# Editing a minibinder against an SRPBCC domain-containing protein

A loop tyrosine is the lone aromatic residue of this binding site, which spreads over several β-strands and their adjoining loops. The target is an SRPBCC domain-containing protein from Bacteroidota, and the binder is a helical minibinder of 75 residues.

Target sequence: MKPPVINEVEIGCSPAMILSAFYDPEHLKGWWGVEKSLIELRTGGVFTLAWDYSEAGVKYVSSGLISNFKPAARLCIETMIYVNPERSILGPMTMDISVAKTEIGGHLKVIQDGYQSGGDWDWYHEAVVDAWPKALQFLKNYLESVAK

Starting binder: GFEKLQKKAKKAKKELKDNPQFQAIASVLFKLLEVLFERVKDSDDEDEEFIEQFAEFLEKIIKRLEKQYEKQKKR

Folding the sequences together gives this model.
């Protein structure tokens, strides 16, 4: 088992706006490059993000089921899978997104967990460890720009 | 189309039920097909091309999952 990947950032906009970055299609495209999404924002709903959507079809997909949604506060996805065309289908995993209100806006925490060991799991864990801090810094810049 | 994919996903879910990891993945695939079917029935769906391409993608995922399961079984 690999350790969970935990990342945090403070963002100078409302907790509602911060959390919406993980389910609003315009935001998902803007900061995370998600070209298509299929999200039912409720417990038991699907949470699907697709990258590199092209005329050749869908290439990279992360998908799971929402286990908890509290507006402006929390979005939890369980039974998450990751599909890469060159690698094994990975899962199940969890992603726990929480925002706490602060004096200047909100404190975002993202926990992705459920990693196994070996093969494509080692690759994926390393890729995610490297990617999340960069992604959250980009998200901060994106949201603070949009909020003006 | 979708009816055929739904039958494929449901069959895969049953065939993988003796492995919790693979059964969890099959459950997500089955739920995704249900959501796609609901969107097709709503006449205000906005992206028919995406839905078609995603259905083709799900067919490939089902085949890959079955292959991945058989490989794990042989270990």
């Amino acid at each position: 088992m690999k350790p969970p990947v935990i990342n945090e950032v403070e963002i100078g906009c409302s907790p509602a706006m911060i959390l919406s970055a993980f389910y609003d299609p315009e935001h998902l495209k803007g900061w995370w490059g998600v070209e298509k999404s299929l999200i039912e924002l409720r417990t038991g709903g699907v949470f699907t993000l697709a990258w590199d959507y092209s005329e050749a079809g869908v290439k990279y997909v992360s998908s799971g089921l929402i286990s908890n949604f509290k507006p402006a506060a929390r979005l939890c996805i369980e039974t998450m899978i990751y599909v890469n065309p060159e690698r094994s289908i990975l899962g199940p995993m969890t992603m726990d997104i929480s925002v706490a209100k602060t004096e200047i806006g909100g404190h975002l925490k993202v926990i992705q967990d459920g990693y196994q060991s070996g093969g494509d799991w080692d690759w994926y864990h390393e890729a995610v460890v490297d990617a999340w801090p960069k992604a959250l810094q980009f998200l901060k810049n994106y949201l603070e720009s949009v909020a003006k | 189309g979708f009816e055929k994919l739904q039958k494929k996903a449901k069959k895969a879910k049953k065939e993988l039920k003796d492995n919790p990891q693979f059964q969890a993945i099959a459950s997500v695939l089955f739920k995704l097909l249900e959501v796609l079917f609901e969107r097709v029935k709503d006449s205000d769906d906005e992206d028919e091309e995406f839905i078609e391409q995603f259905a083709e993608f799900l067919e490939k995922i089902i085949k890959r999952l079955e292959k991945q399961y058989e490989k794990q079984k042989k270990r």

All structures here are predicted, and every effect is computed from the modelled interface rather than measured. Each variant is built on the reference, the best design so far, and compared with it.

## Q21H/A24E

On binder helix 2, Q21 hydrogen-bonds to the backbone of target G91, and both Q21 and A24 touch target P92. Relative to the reference, Q21H/A24E makes the predicted interaction neither stronger nor weaker. H21 bonds to target Q116 instead, E24 still meets P92, and binder I25 loses target I89. The exchanges may roughly cancel, and the starting design remains the reference.

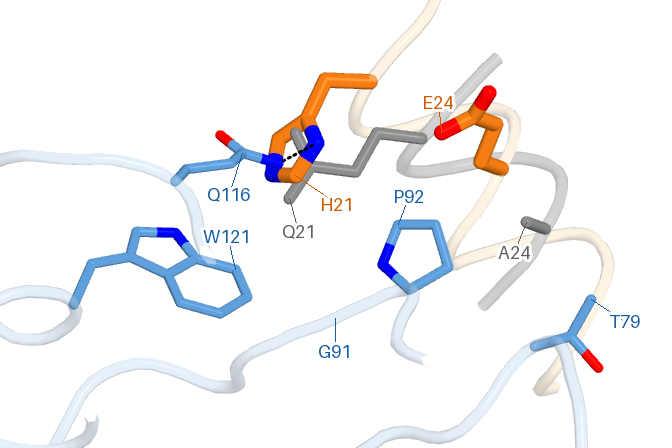
Q21H/A24E near target G91, P92 and Q116, with old side chains gray, new ones orange and target residues blue. The close-ups each come from a single predicted structure, whose polar contacts are dashed; a bond that most other predictions lack is treated as absent in the text.

## R64Q

Binder R64, on helix 3, hydrogen-bonds to the backbone of target N84 and R87 and lies against P85 and I89. The expectation is that R64Q leaves binding essentially unchanged. Glutamine keeps the R87 bond and the I89 contact, which suggests that the positive charge is dispensable. The edit is not kept.

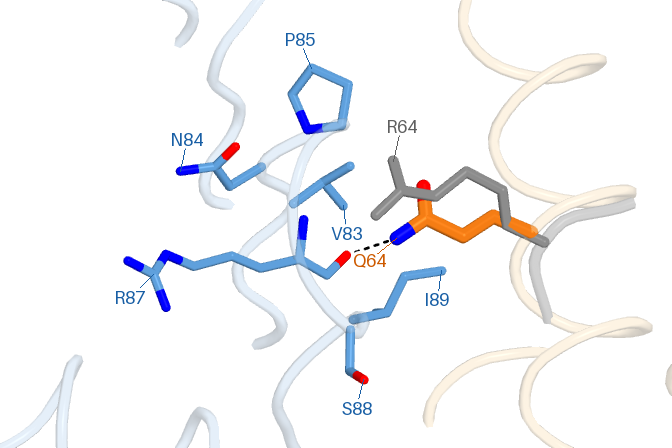
R64Q beside target N84, P85, R87 and I89.

## K31I/R39E

On binder helix 2, K31 touches target L65 and sits near the like charge of target R42, while R39 rests on target L38. K31I/R39E is predicted to be binding-neutral. The new side chains still meet L65 and L38, and binder L36 also settles against L38. Removing the repulsion brings no visible benefit in this pairing, and the reference stands.

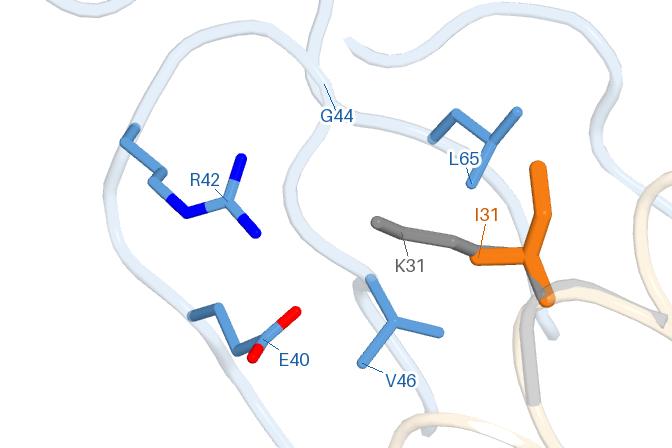
K31I with target E40, R42, V46 and L65.

## L36A

Binder L36, on helix 2, only grazes target L38. With the reference as the baseline, L36A keeps computed affinity about level. Alanine has no lasting contact with the target, so the leucine probably contributes little here. The edit is dropped.

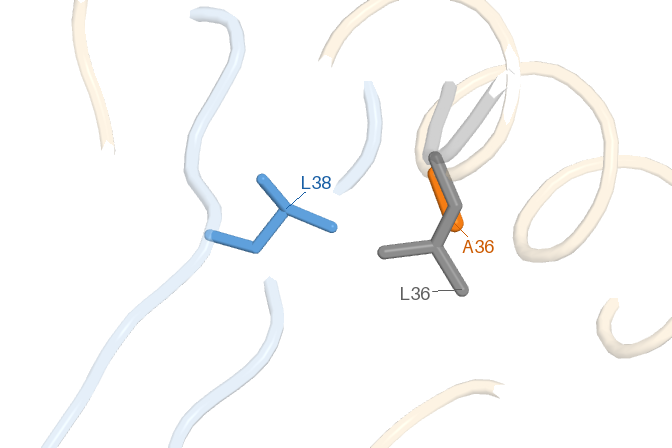
L36A opposite target L38.

## I51Y

Binder I51, on helix 3, makes no consistent contact with the target. The I51Y variant is predicted to associate more readily than the reference, and replaces it.

The tyrosine has no stable target contact either, so direct contacts do not explain the gain. Elsewhere, binder L32 reaches target T48, binder Q53 bonds to the backbone of target E55, and binder L65 meets target I89 as binder I25 leaves it. The larger ring may alter how the helices sit on the site.

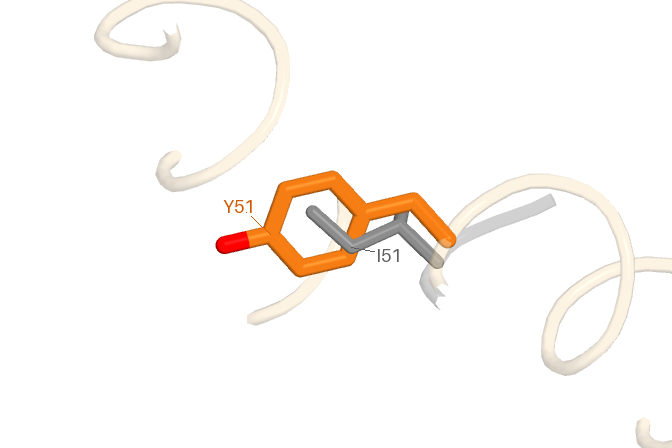
I51Y, with no target residue close enough to draw.

## K31R

In the current reference, binder K31 forms a salt bridge with target E40, touches target V46 and L65, and lies near target R42. The K31R variant binds about the same in the prediction. Arginine loses V46 but preserves both the attraction and the repulsion, which likely explains the even result. Lysine stays.

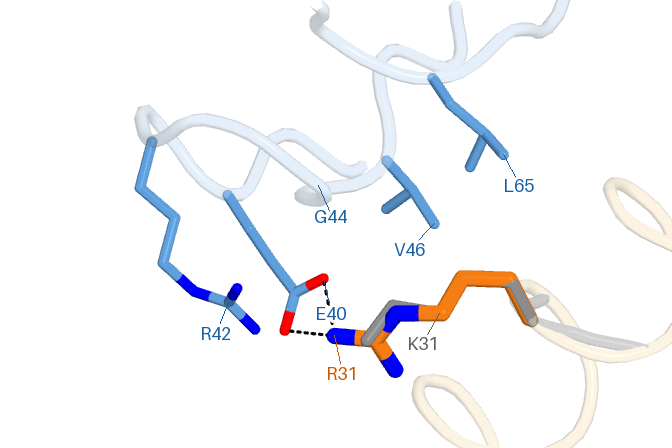
K31R among target E40, R42, V46 and L65.

## Q53I

Binder Q53, on helix 3, hydrogen-bonds to target Y53 and the backbone of target E55, and lies against Y53 and G57 in that loop. Relative to the reference, Q53I makes the modelled interaction stronger, and it is carried forward.

Isoleucine gives up the hydrogen bonds and fits against target Y53, E55 and G57. The gain comes even though binder E49 now sits near the like-charged E55. Covering this loop with a nonpolar side chain is plausibly worth more than hydrogen bonds that compete with water.

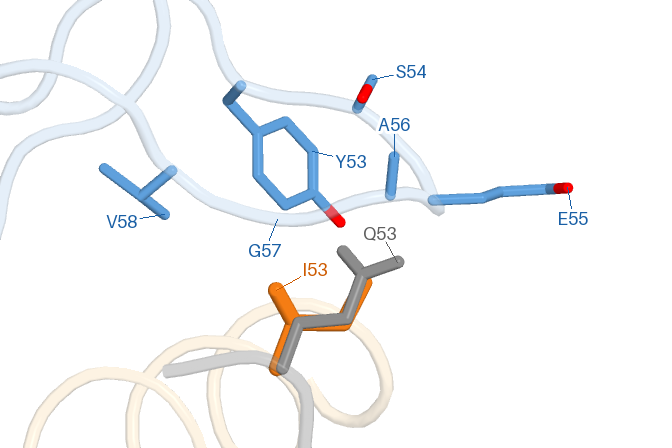
Q53I at the target loop bearing Y53, E55 and G57.

## K14E/V28Q

Binder K14, on helix 1, has no regular target partner, while V28, on helix 2, touches target S63, G64 and T79. The prediction is that K14E/V28Q strengthens binding, and both edits enter the reference.

Q28 hydrogen-bonds to target S63, T79 and the G64 backbone, and extends to target L65 and I81. Binder L29 also meets I81, and binder K31 is no longer close to target R42. E14 stays out of contact, making position 28 the likelier source, but neither edit is tried alone.

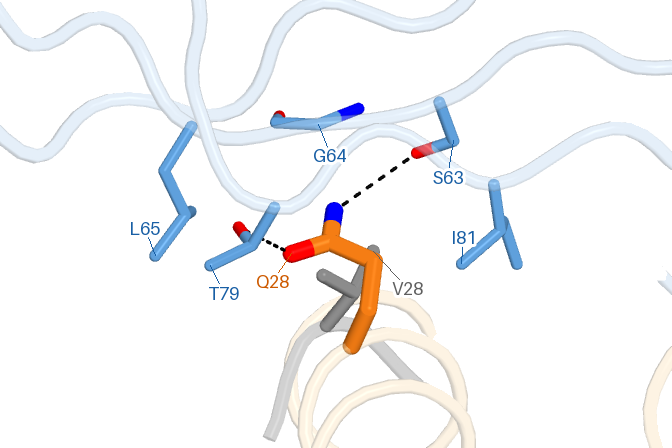
V28Q facing target S63, G64, L65, T79 and I81.

## Q21R

Binder Q21 now only brushes target G91, P92 and Q116. Q21R is computed to be binding-neutral. Arginine bonds to the G91 backbone and leans on P92 and Q116, but the cost of ordering a long, flexible side chain may offset these contacts. Glutamine is retained.

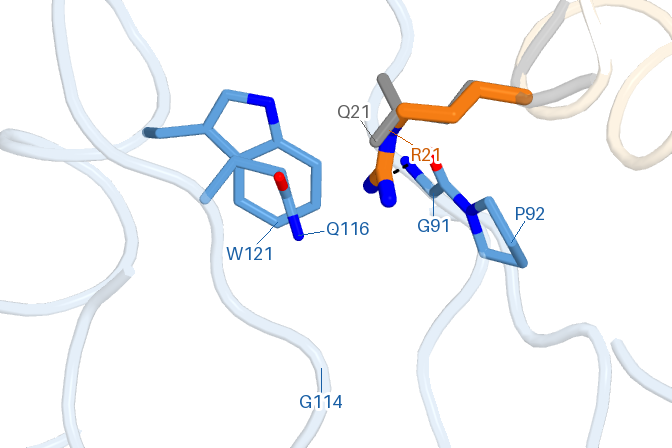
Q21R near target G91, P92 and Q116.

## Q68N

Binder Q68, on helix 3, touches target S88 and hydrogen-bonds to the backbone of target I89. Against the reference, Q68N lowers predicted affinity and is discarded.

Asparagine has the same amide but is one methylene shorter, and apparently cannot reach the loop. The losses spread: binder I25 leaves target G91, Q28 loses its bond to target T79, and R64 its bond to target N84.

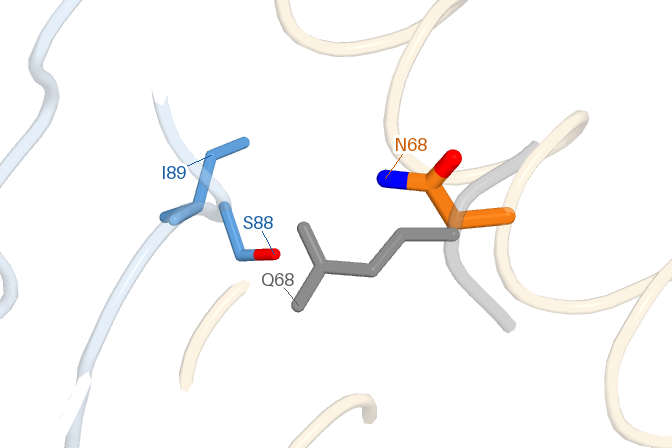
Q68N beside target S88 and I89.

## L65K

Binder L65, on helix 3, rests against target I89. The L65K variant is predicted to associate far less readily than the reference and is not kept. It cannot be placed on the target with confidence, so its contacts are unknown. A plausible cause is the cost of burying a charge against a hydrophobic side chain.

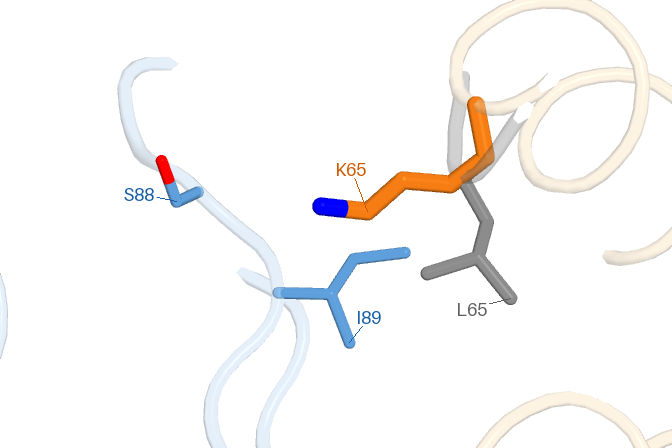
L65K with target S88 and I89.

## I53K/Q68N

Binder I53 covers target Y53, E55 and G57, while binder Q68 holds target S88 and I89. As modelled, the I53K/Q68N variant binds the target worse, so the reference stands.

K53 keeps the loop contacts and adds bonds to the backbone of target S54 and E55, while N68 again loses its hold. Because Q68N is unfavorable alone, it could account for the decline. The lysine does not rescue it, and its own effect is unresolved.

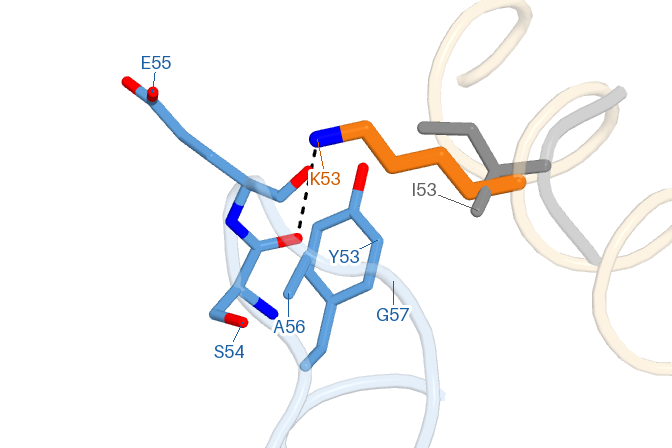
I53K alongside target Y53, S54, E55 and G57.

## A24F

Binder A24, on helix 2, touches only target P92. Relative to the reference, A24F makes the predicted interaction weaker, and alanine stays.

The ring spreads over target T79, I81, G91 and P92, but binder I25 loses I81 and G91, and binder Q28 loses its bond to target S63. The rigid bulk seems to displace its neighbors. The more flexible glutamate, tried earlier with Q21H, is tolerated.

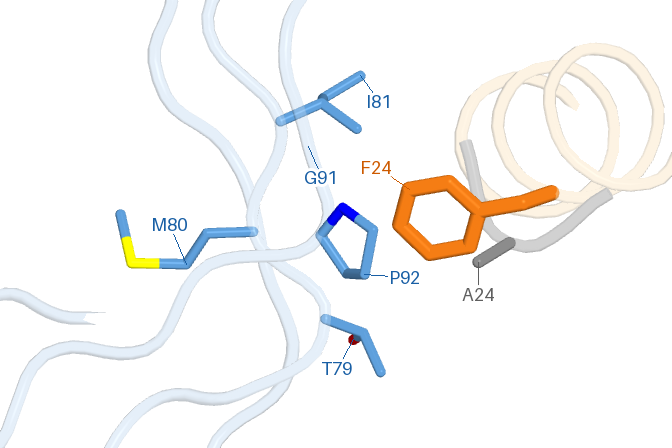
A24F among target T79, I81, G91 and P92.

## F50H

Binder F50, on helix 3, lies against target K36 and Y53. F50H is expected to weaken binding greatly and is rejected.

Histidine still touches these residues and even hydrogen-bonds to them. However, the salt bridge from binder D47 to target K36 disappears, and binder F54 shifts from target T48 and V61 to K36 and A50. The polar ring probably upsets a hydrophobic cluster that the new bonds cannot replace.

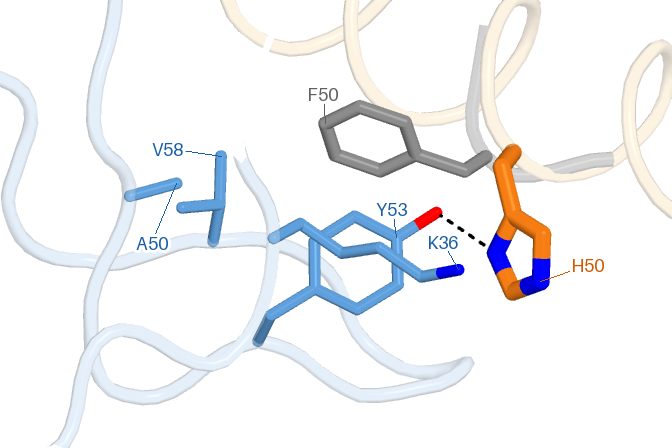
F50H with target K36, A50, Y53 and V58.

## L36I

Binder L36 is now in steady contact with target L38. L36I is binding-neutral in the prediction. Isoleucine makes the same contact and, together with the earlier alanine, suggests a tolerant position. The reference keeps leucine.

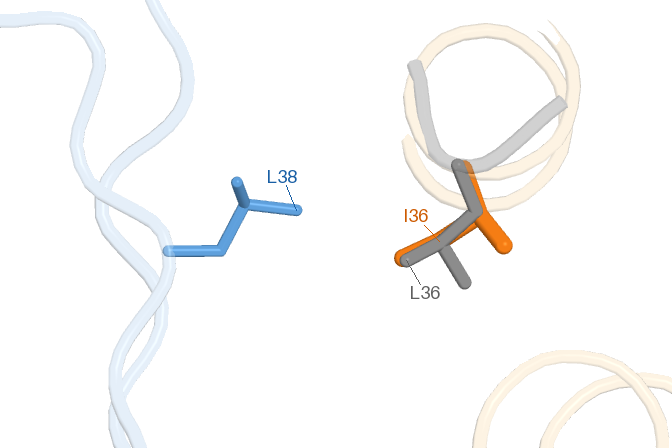
L36I next to target L38.

## R64W

Binder R64 bonds to the backbone of target N84 and R87 and touches target I89. With the reference as the baseline, R64W sharply lowers computed affinity, and arginine stays.

Tryptophan keeps only the I89 contact. Binder I25 also loses target G91, and Q28 loses target I81 and its bond to T79. Since glutamine retains a backbone bond and is tolerated, this loop likely needs a slender, flexible hydrogen-bond donor.

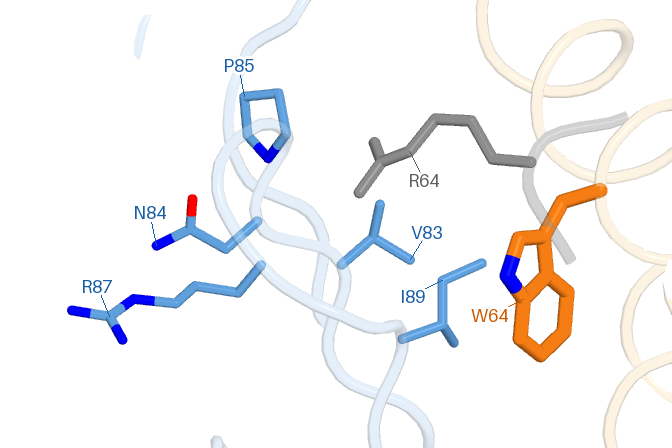
R64W beside target N84, R87 and I89.

## Q28I

Binder Q28 hydrogen-bonds to target S63, G64 and T79 and touches target L65 and I81. The Q28I variant is predicted to associate about as readily as the reference, which is retained.

Isoleucine contacts the same residues without hydrogen bonds, although binder L29 loses I81. Filling this space may therefore matter more than polarity.

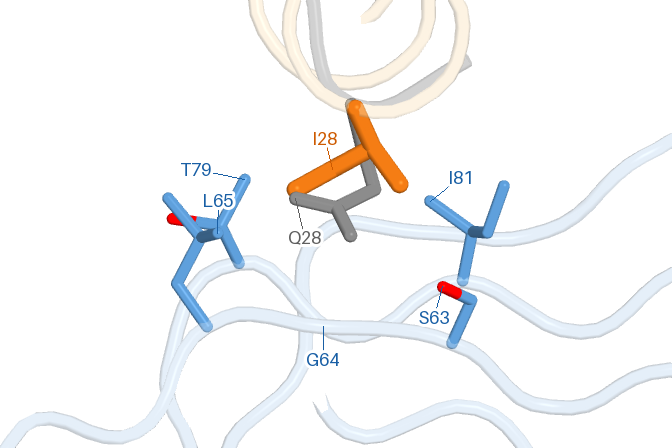
Q28I facing target S63, G64, L65, T79 and I81.

## I25T/R39Y

On binder helix 2, I25 nestles against target I81, I89 and G91, while R39 skims target L38, I39 and E40. The I25T/R39Y variant is predicted to bind far worse, and neither edit is kept.

T25 retains only I81, and Y39 lies on L38 and E40. Binder V35 loses target L38, and the salt bridge from binder D47 to target K36 breaks. Reduced hydrophobic contact at 25, crowding at 39, or both could be responsible.

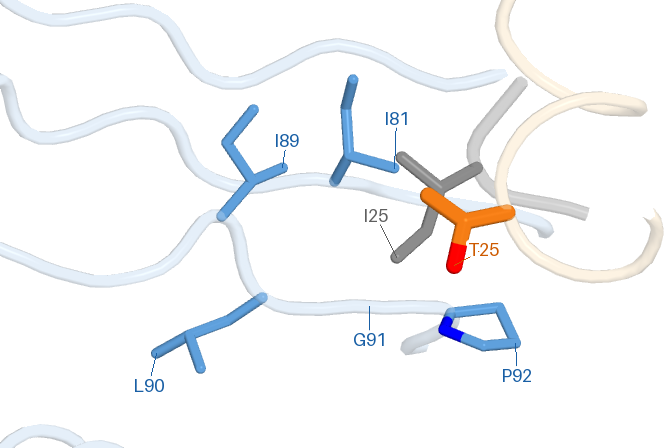
I25T near target I81, I89 and G91.

## The resulting design

The best design carries K14E/V28Q/I51Y/Q53I. Its predicted binding is far better than that of the starting design, and its interface is modelled with confidence.

Final binder: GFEKLQKKAKKAKEELKDNPQFQAIASQLFKLLEVLFERVKDSDDEDEEFYEIFAEFLEKIIKRLEKQYEKQKKR

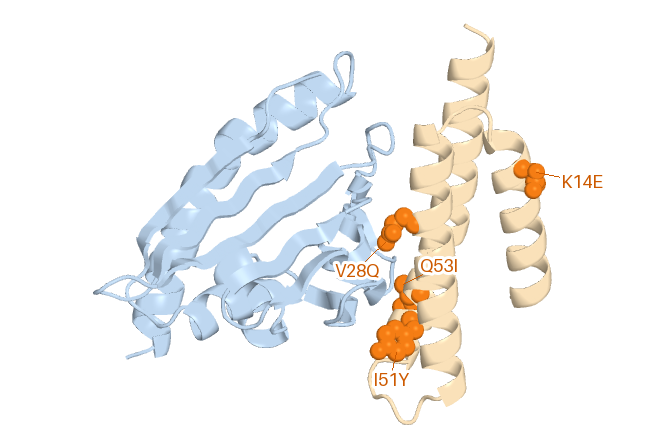
The whole final complex, with the target pale blue, the binder pale orange and the side chains that differ from the start as orange spheres.

## What this target wants from a binder

The predictions favor a largely hydrophobic face on helices 2 and 3. Binder L32, V35, F54 and F57 cover the target's strands, although none is tested by an edit, and binder I25, I61 and L65 gather around target I89. Beside target Y53, phenylalanine is preferred to histidine at binder position 50, and isoleucine to glutamine at 53. Tyrosine at 51 helps, apparently indirectly.

The target backbone from N84 to I89 favors polar side chains with enough reach: arginine or glutamine at binder position 64, and glutamine at 68. Binder position 28 accepts glutamine or isoleucine, each spanning target S63, L65, T79 and I81. Binder positions 21, 31 and 36 tolerate the substitutions tried.

On the binder, the predictions argue against lysine at 65, histidine at 50, a shorter amide at 68, bulky rings at 24 or 64, and the I25T/R39Y pair. Extra contacts at an edited residue do not ensure better predicted binding, especially when its neighbors lose theirs.